# Fitting a minibinder to the FliG C-terminal domain

How do you cover an oily surface that is studded with charges? This site, on a flagellar motor switch protein FliG C-terminal domain-containing protein from unclassified Rhodospirillales, mixes leucine, valine and phenylalanine with acidic and basic side chains. A binder has to shield the first kind without stranding the second.

Target sequence: MDVSVNKTGQNTYVVALGEKRAVLNDKDMKKLLRQVVETLLPDVIKLAPRPEDLPFRLKHANIVGVQTFLKSVDHAELVVFLKATEKDGPLQKKMQGAMDPASRKAMTEDLAQLAKAEQPPAMVERAFKNLTLKLNELEASGVIAYDT

Starting design, a 94-residue helical minibinder: NKEEEEASKKVLEGLLRIYLFFEEGKYFQAGLAANRVKEDIEKNNKKLGKEYKKFFRRLLRYIEEEFKKYKFKDSSLVKYIYEKYREAIKLLSQ

Every structure and outcome here is computed, and none has been confirmed by experiment. Each round mutates the current lead, initially the starting design.

## Round 1: L16->I/F28->R

Q: True or false: L16->I/F28->R and the current lead are predicted to bind about equally.

A: False; the variant is predicted to bind worse, with no reliable placement on the target. In the lead, binder L16 grazes target V37, L41 and V44, while F28 rests against target F56, R57 and Y146. Arginine may cost aromatic packing and repel R57, though either mutation could be responsible.

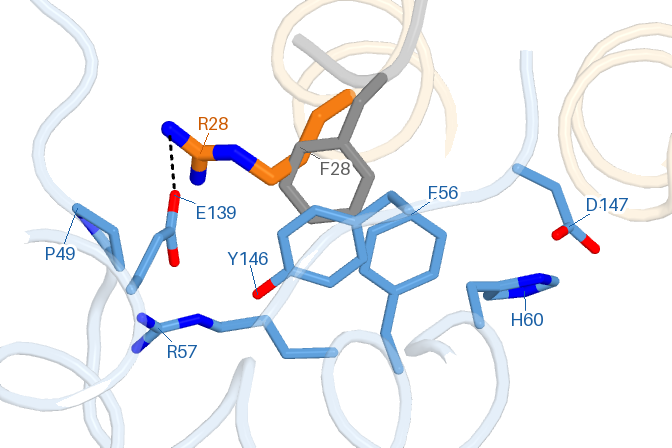
F28->R near target F56, R57 and Y146, with the old side chain gray, the new one orange and target residues blue. These views use one predicted model apiece and draw its polar contacts as dashes; the text goes by what most predictions agree on, which may be fewer bonds.

## Round 2: L20->A/R36->K

Q: Should I expect L20->A/R36->K to leave binding intact, or change it?

A: Expect a change, much for the worse, and an uncertain pose. Alanine strips most of the side chain with which L20 meets target V37. Lysine keeps R36's charge but may not reproduce its salt bridge to target D53 and hydrogen bond to the A48 backbone.

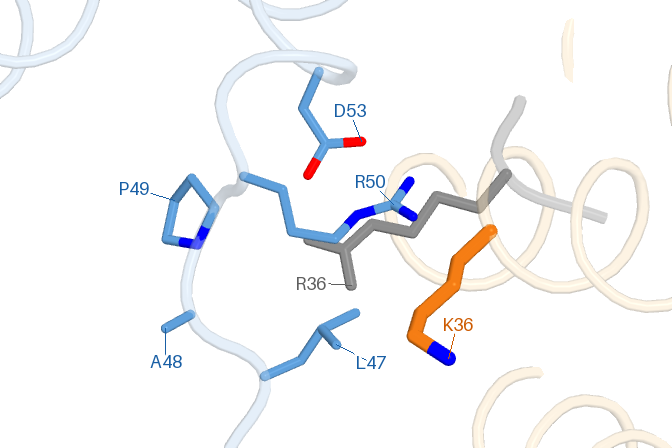
R36->K beside target A48, R50 and D53.

## Round 3: Y19->E/E24->Q

Q: Does Y19->E/E24->Q give better predicted affinity than the current lead?

A: No, poorer, and the complex becomes doubtful. Y19 leans on target L33, and E24 forms a salt bridge with target R34. Putting charge beside the leucine while removing it beside the arginine plausibly suits neither.

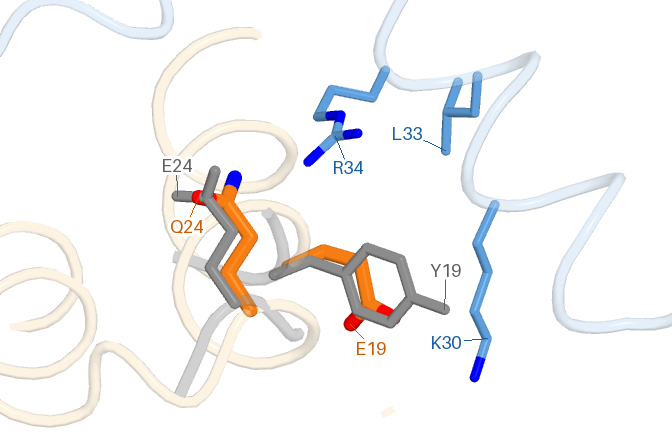
Y19->E/E24->Q with target K30, L33 and R34.

## Round 4: L32->N/R36->W

Q: What does L32->N/R36->W do to predicted affinity?

A: It lowers it, leaving no trustworthy pose. L32, on the second helix, nestles among target L47, D53 and F56. Asparagine is probably too polar there, and bulky tryptophan may fit poorly where R36 bonds to target A48 and D53.

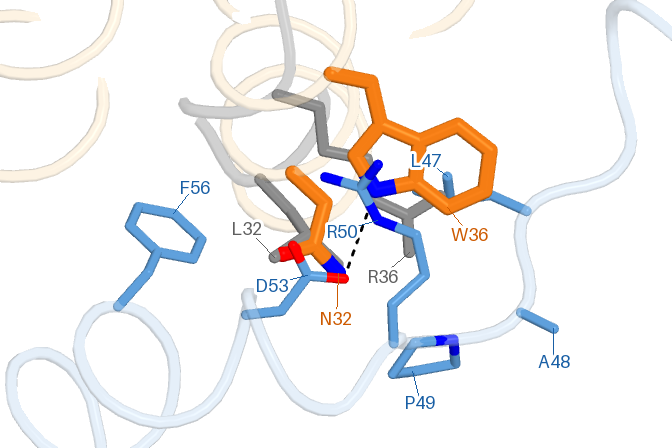
L32->N/R36->W among target L47, R50, D53 and F56.

## Round 5: L32->S/L77->I

Q: Is L32->S/L77->I a predicted upgrade over the current lead?

A: No, it's a downgrade, without a dependable docking position. Serine is small and polar, so it likely leaves target L47 and F56 poorly covered. Isoleucine also reshapes the fourth helix's contact with target H60, so the blame cannot be assigned.

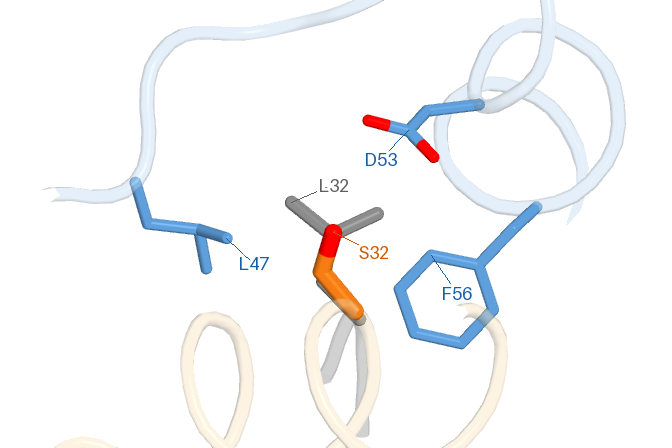
L32->S facing target L47, D53 and F56.

## Round 6: K9->D/F21->Y

Q: True or false: K9->D/F21->Y is expected to bind about as well as the current lead.

A: False; expect weaker binding and an unresolved arrangement. K9 only brushes target L41, whereas F21 lies against target L47. Tyrosine's hydroxyl may be awkward to bury there, but the charge reversal could also matter.

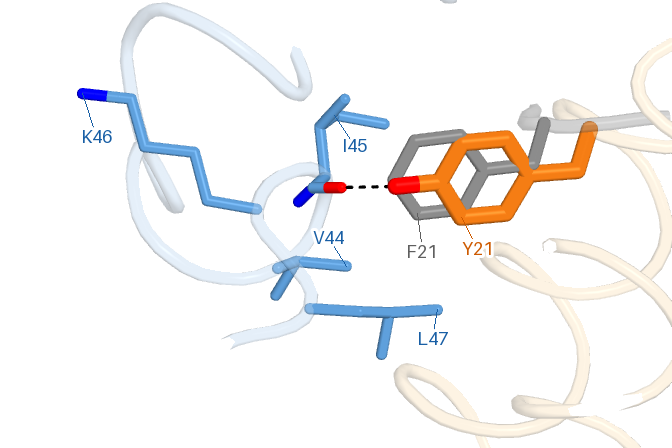
F21->Y beside target V44, I45, K46 and L47.

## Round 7: R17->E/E23->R

Q: Should I expect binding to survive R17->E/E23->R unchanged?

A: No, expect it to get much worse, with no convincing complex. R17 hydrogen-bonds to the backbone of target D43 and V44, and E23 pairs with target K30. Glutamate cannot donate those hydrogen bonds, and arginine would presumably repel the lysine.

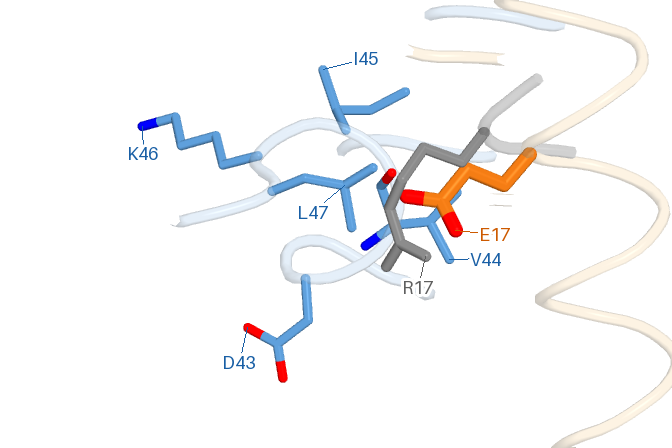
R17->E alongside target D43, V44 and L47.

## Round 8: L16->D/S76->R

Q: Does L16->D/S76->R improve on the current lead's modelled affinity?

A: No, affinity is poorer and the pose unreliable. L16 lightly touches target V37, L41 and V44, an oily neighborhood that probably disfavors aspartate. S76 skims target D147, but any attraction arginine adds does not rescue the pair.

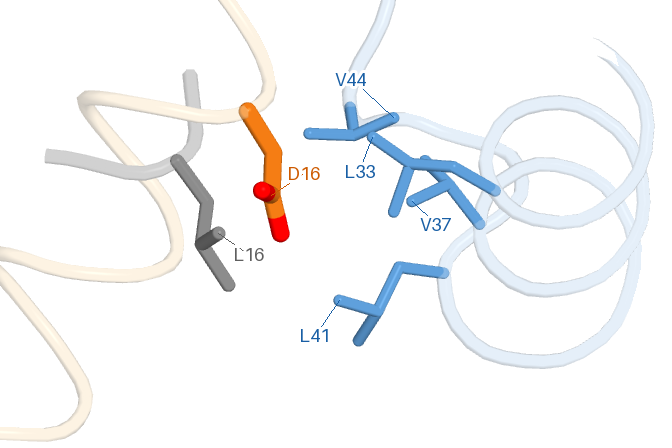
L16->D near target L33, V37, L41 and V44.

## Round 9: F28->D/N35->Y

Q: What happens to computed affinity with F28->D/N35->Y?

A: It falls, and the binder's position becomes unclear. F28 and N35 both touch target F56. Both charges tried at 28 now accompany losses, suggesting that the ring matters, although tyrosine at 35 may also crowd the site.

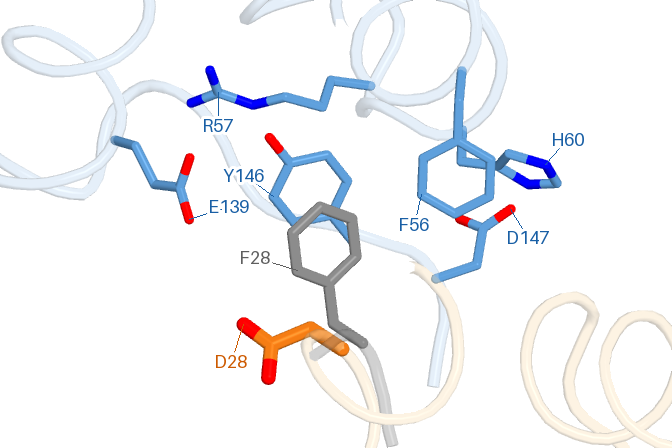
F28->D near target F56, R57, H60 and Y146.

## Round 10: E24->D/E39->S

Q: Is E24->D/E39->S an upgrade in predicted binding?

A: Yes, it's an upgrade, and it becomes the current lead. D24 keeps the salt bridge to target R34, while position 39 has no lasting target contact before or after.

The first helix's contacts shift. Binder K9 settles against target L41, R17 adds a hydrogen bond to the K46 backbone, and L20's backbone bonds to R34. Contacts of binder E13 with target V44, and L20 with V37, disappear. The shorter acid may reseat the helix, but its effect is not isolated.

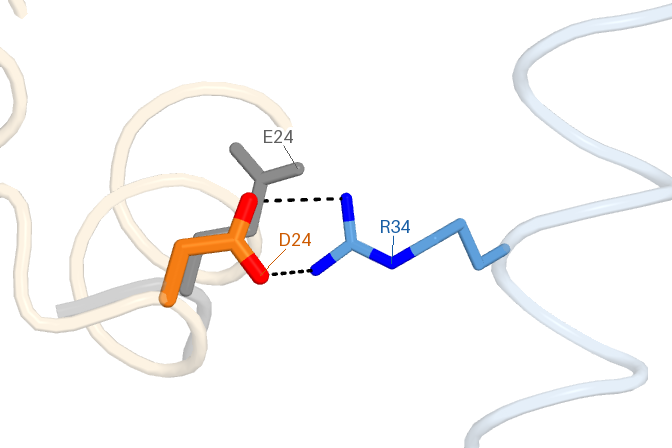
E24->D opposite target R34.

## Round 11: L20->A/F21->Y

Q: True or false: L20->A/F21->Y roughly matches the current lead in predicted binding.

A: False; it is far worse, with no credible pose. L20 now lies against target R34 and V44, and F21 still meets L47. Alanine probably leaves a gap, while tyrosine adds polarity beside a leucine.

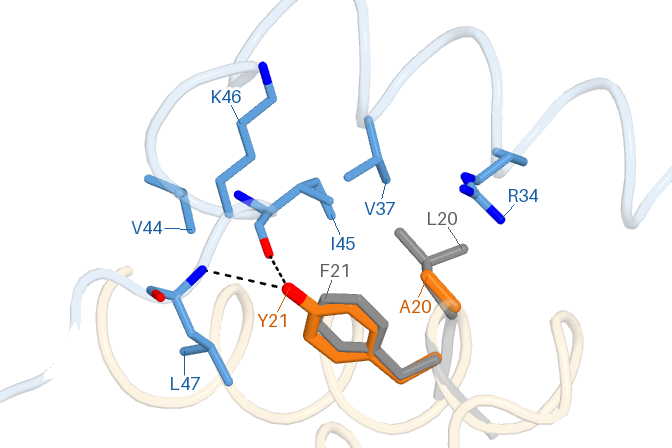
L20->A/F21->Y with target R34, V44 and L47.

## Round 12: L20->T/F21->V

Q: Should I expect L20->T/F21->V to preserve binding, or change it?

A: Expect a large change for the worse, and an ill-defined complex. Both replacements are shorter and beta-branched, so they may strain the helix and fall short of target V44 and L47. Every variant replacing L20 has fared far worse, though always with a second mutation.

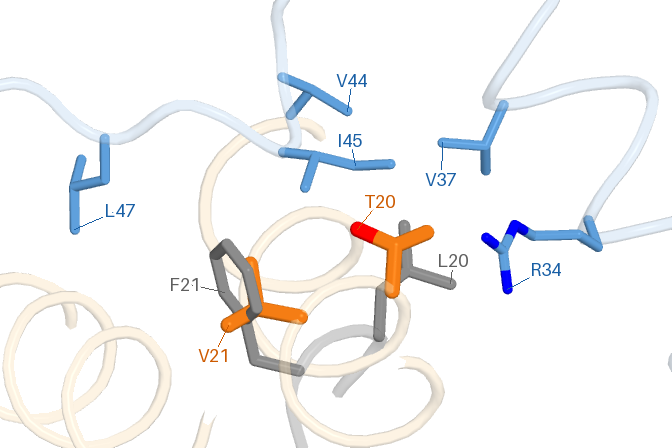
L20->T/F21->V near target R34, V37, V44 and L47.

## Round 13: E13->Q/E66->R

Q: Does E13->Q/E66->R bring better predicted affinity than the current lead?

A: No, poorer. Q13 preserves the contact with target L41. On the third helix, E66 just reaches target K30, and arginine puts a like charge there, a plausible penalty. Binder L20 also loses target V44, and Q29 loses L47.

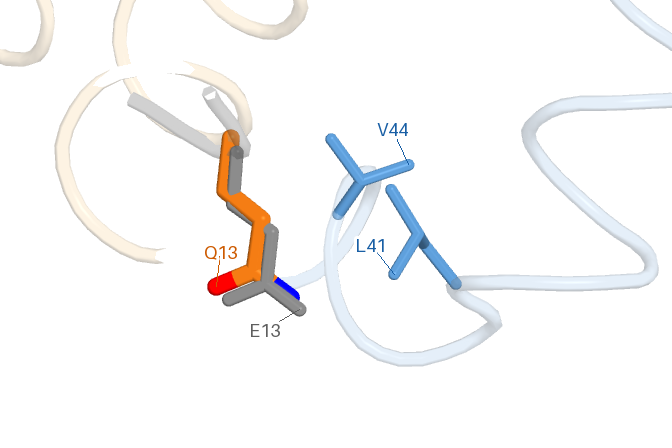
E13->Q beside target L41 and V44.

## Round 14: R36->Q/Y80->H

Q: What does R36->Q/Y80->H do to modelled affinity?

A: It raises it greatly, making this the current lead. R36 pairs with target D53 but sits close to positively charged R50. Q36 hydrogen-bonds to D53 and keeps both the A48 backbone bond and the R50 contact, though it no longer touches L47. It plausibly relieves repulsion that lysine would retain, without tryptophan's bulk.

H80 touches target F56, as Y80 does. Binder N35 loses that residue, while binder K43 gains a salt bridge to target E52. Either mutation could drive the gain.

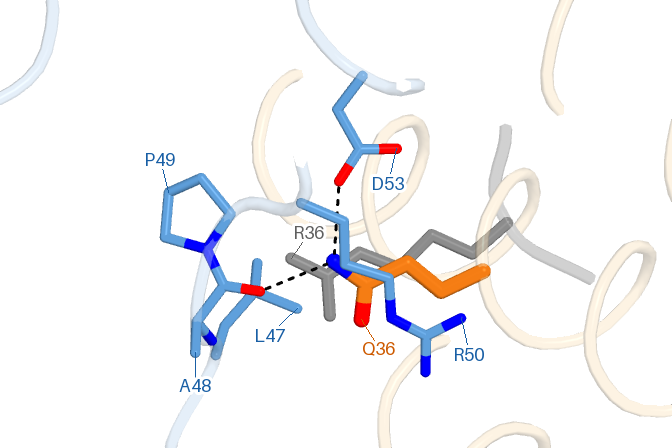
R36->Q among target A48, R50 and D53.

## Round 15: I18->T/K38->V

Q: Is I18->T/K38->V a predicted upgrade over the current lead?

A: Yes, it's an upgrade, and it is carried forward. Neither position touches the target consistently, before or after, so the contacts do not explain the gain.

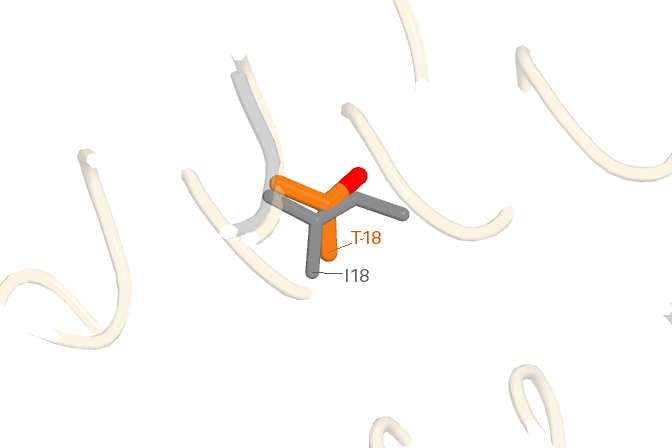
I18->T, with no target residue close enough to draw.

## What this target wants

The best design carries I18->T/E24->D/R36->Q/K38->V/E39->S/Y80->H. It is predicted to bind far better than the start, with a confidently modelled interface.

Final sequence: NKEEEEASKKVLEGLLRTYLFFEDGKYFQAGLAANQVVSDIEKNNKKLGKEYKKFFRRLLRYIEEEFKKYKFKDSSLVKHIYEKYREAIKLLSQ

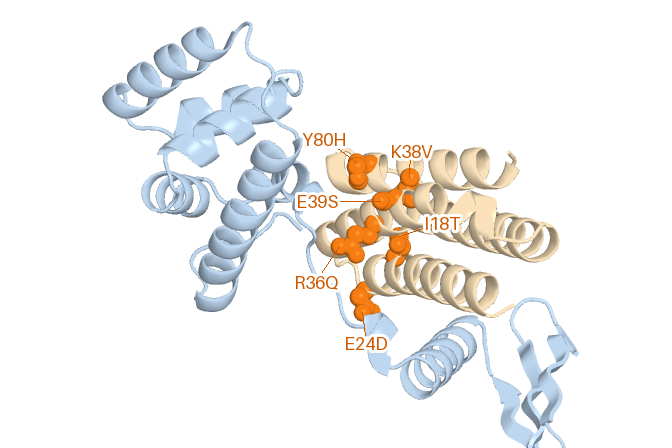
The final complex, with the target pale blue, the binder pale orange and side chains that differ from the start as orange spheres.

Since mutations come in pairs, single-position preferences are inferences. On the first helix, the predictions favor arginine at 17 for the backbone of target D43, V44 and K46, with hydrophobic L16, L20 and F21 covering target V37, V44 and L47. On the second, they favor aromatic F28 and oily L32 around target F56, which binder L77 and H80 also contact.

Around these patches, the predictions favor matched charges: binder E23 and E66 with target K30, D24 with R34, D40 with R50, and K43 with E52. At 36, between target R50 and D53, they favor a neutral hydrogen-bonding side chain such as glutamine.

They weigh against shrinking L20, replacing F21, putting charged or polar groups at 16, 28 or 32, reversing R17's charge, and facing target K30 with a positive residue.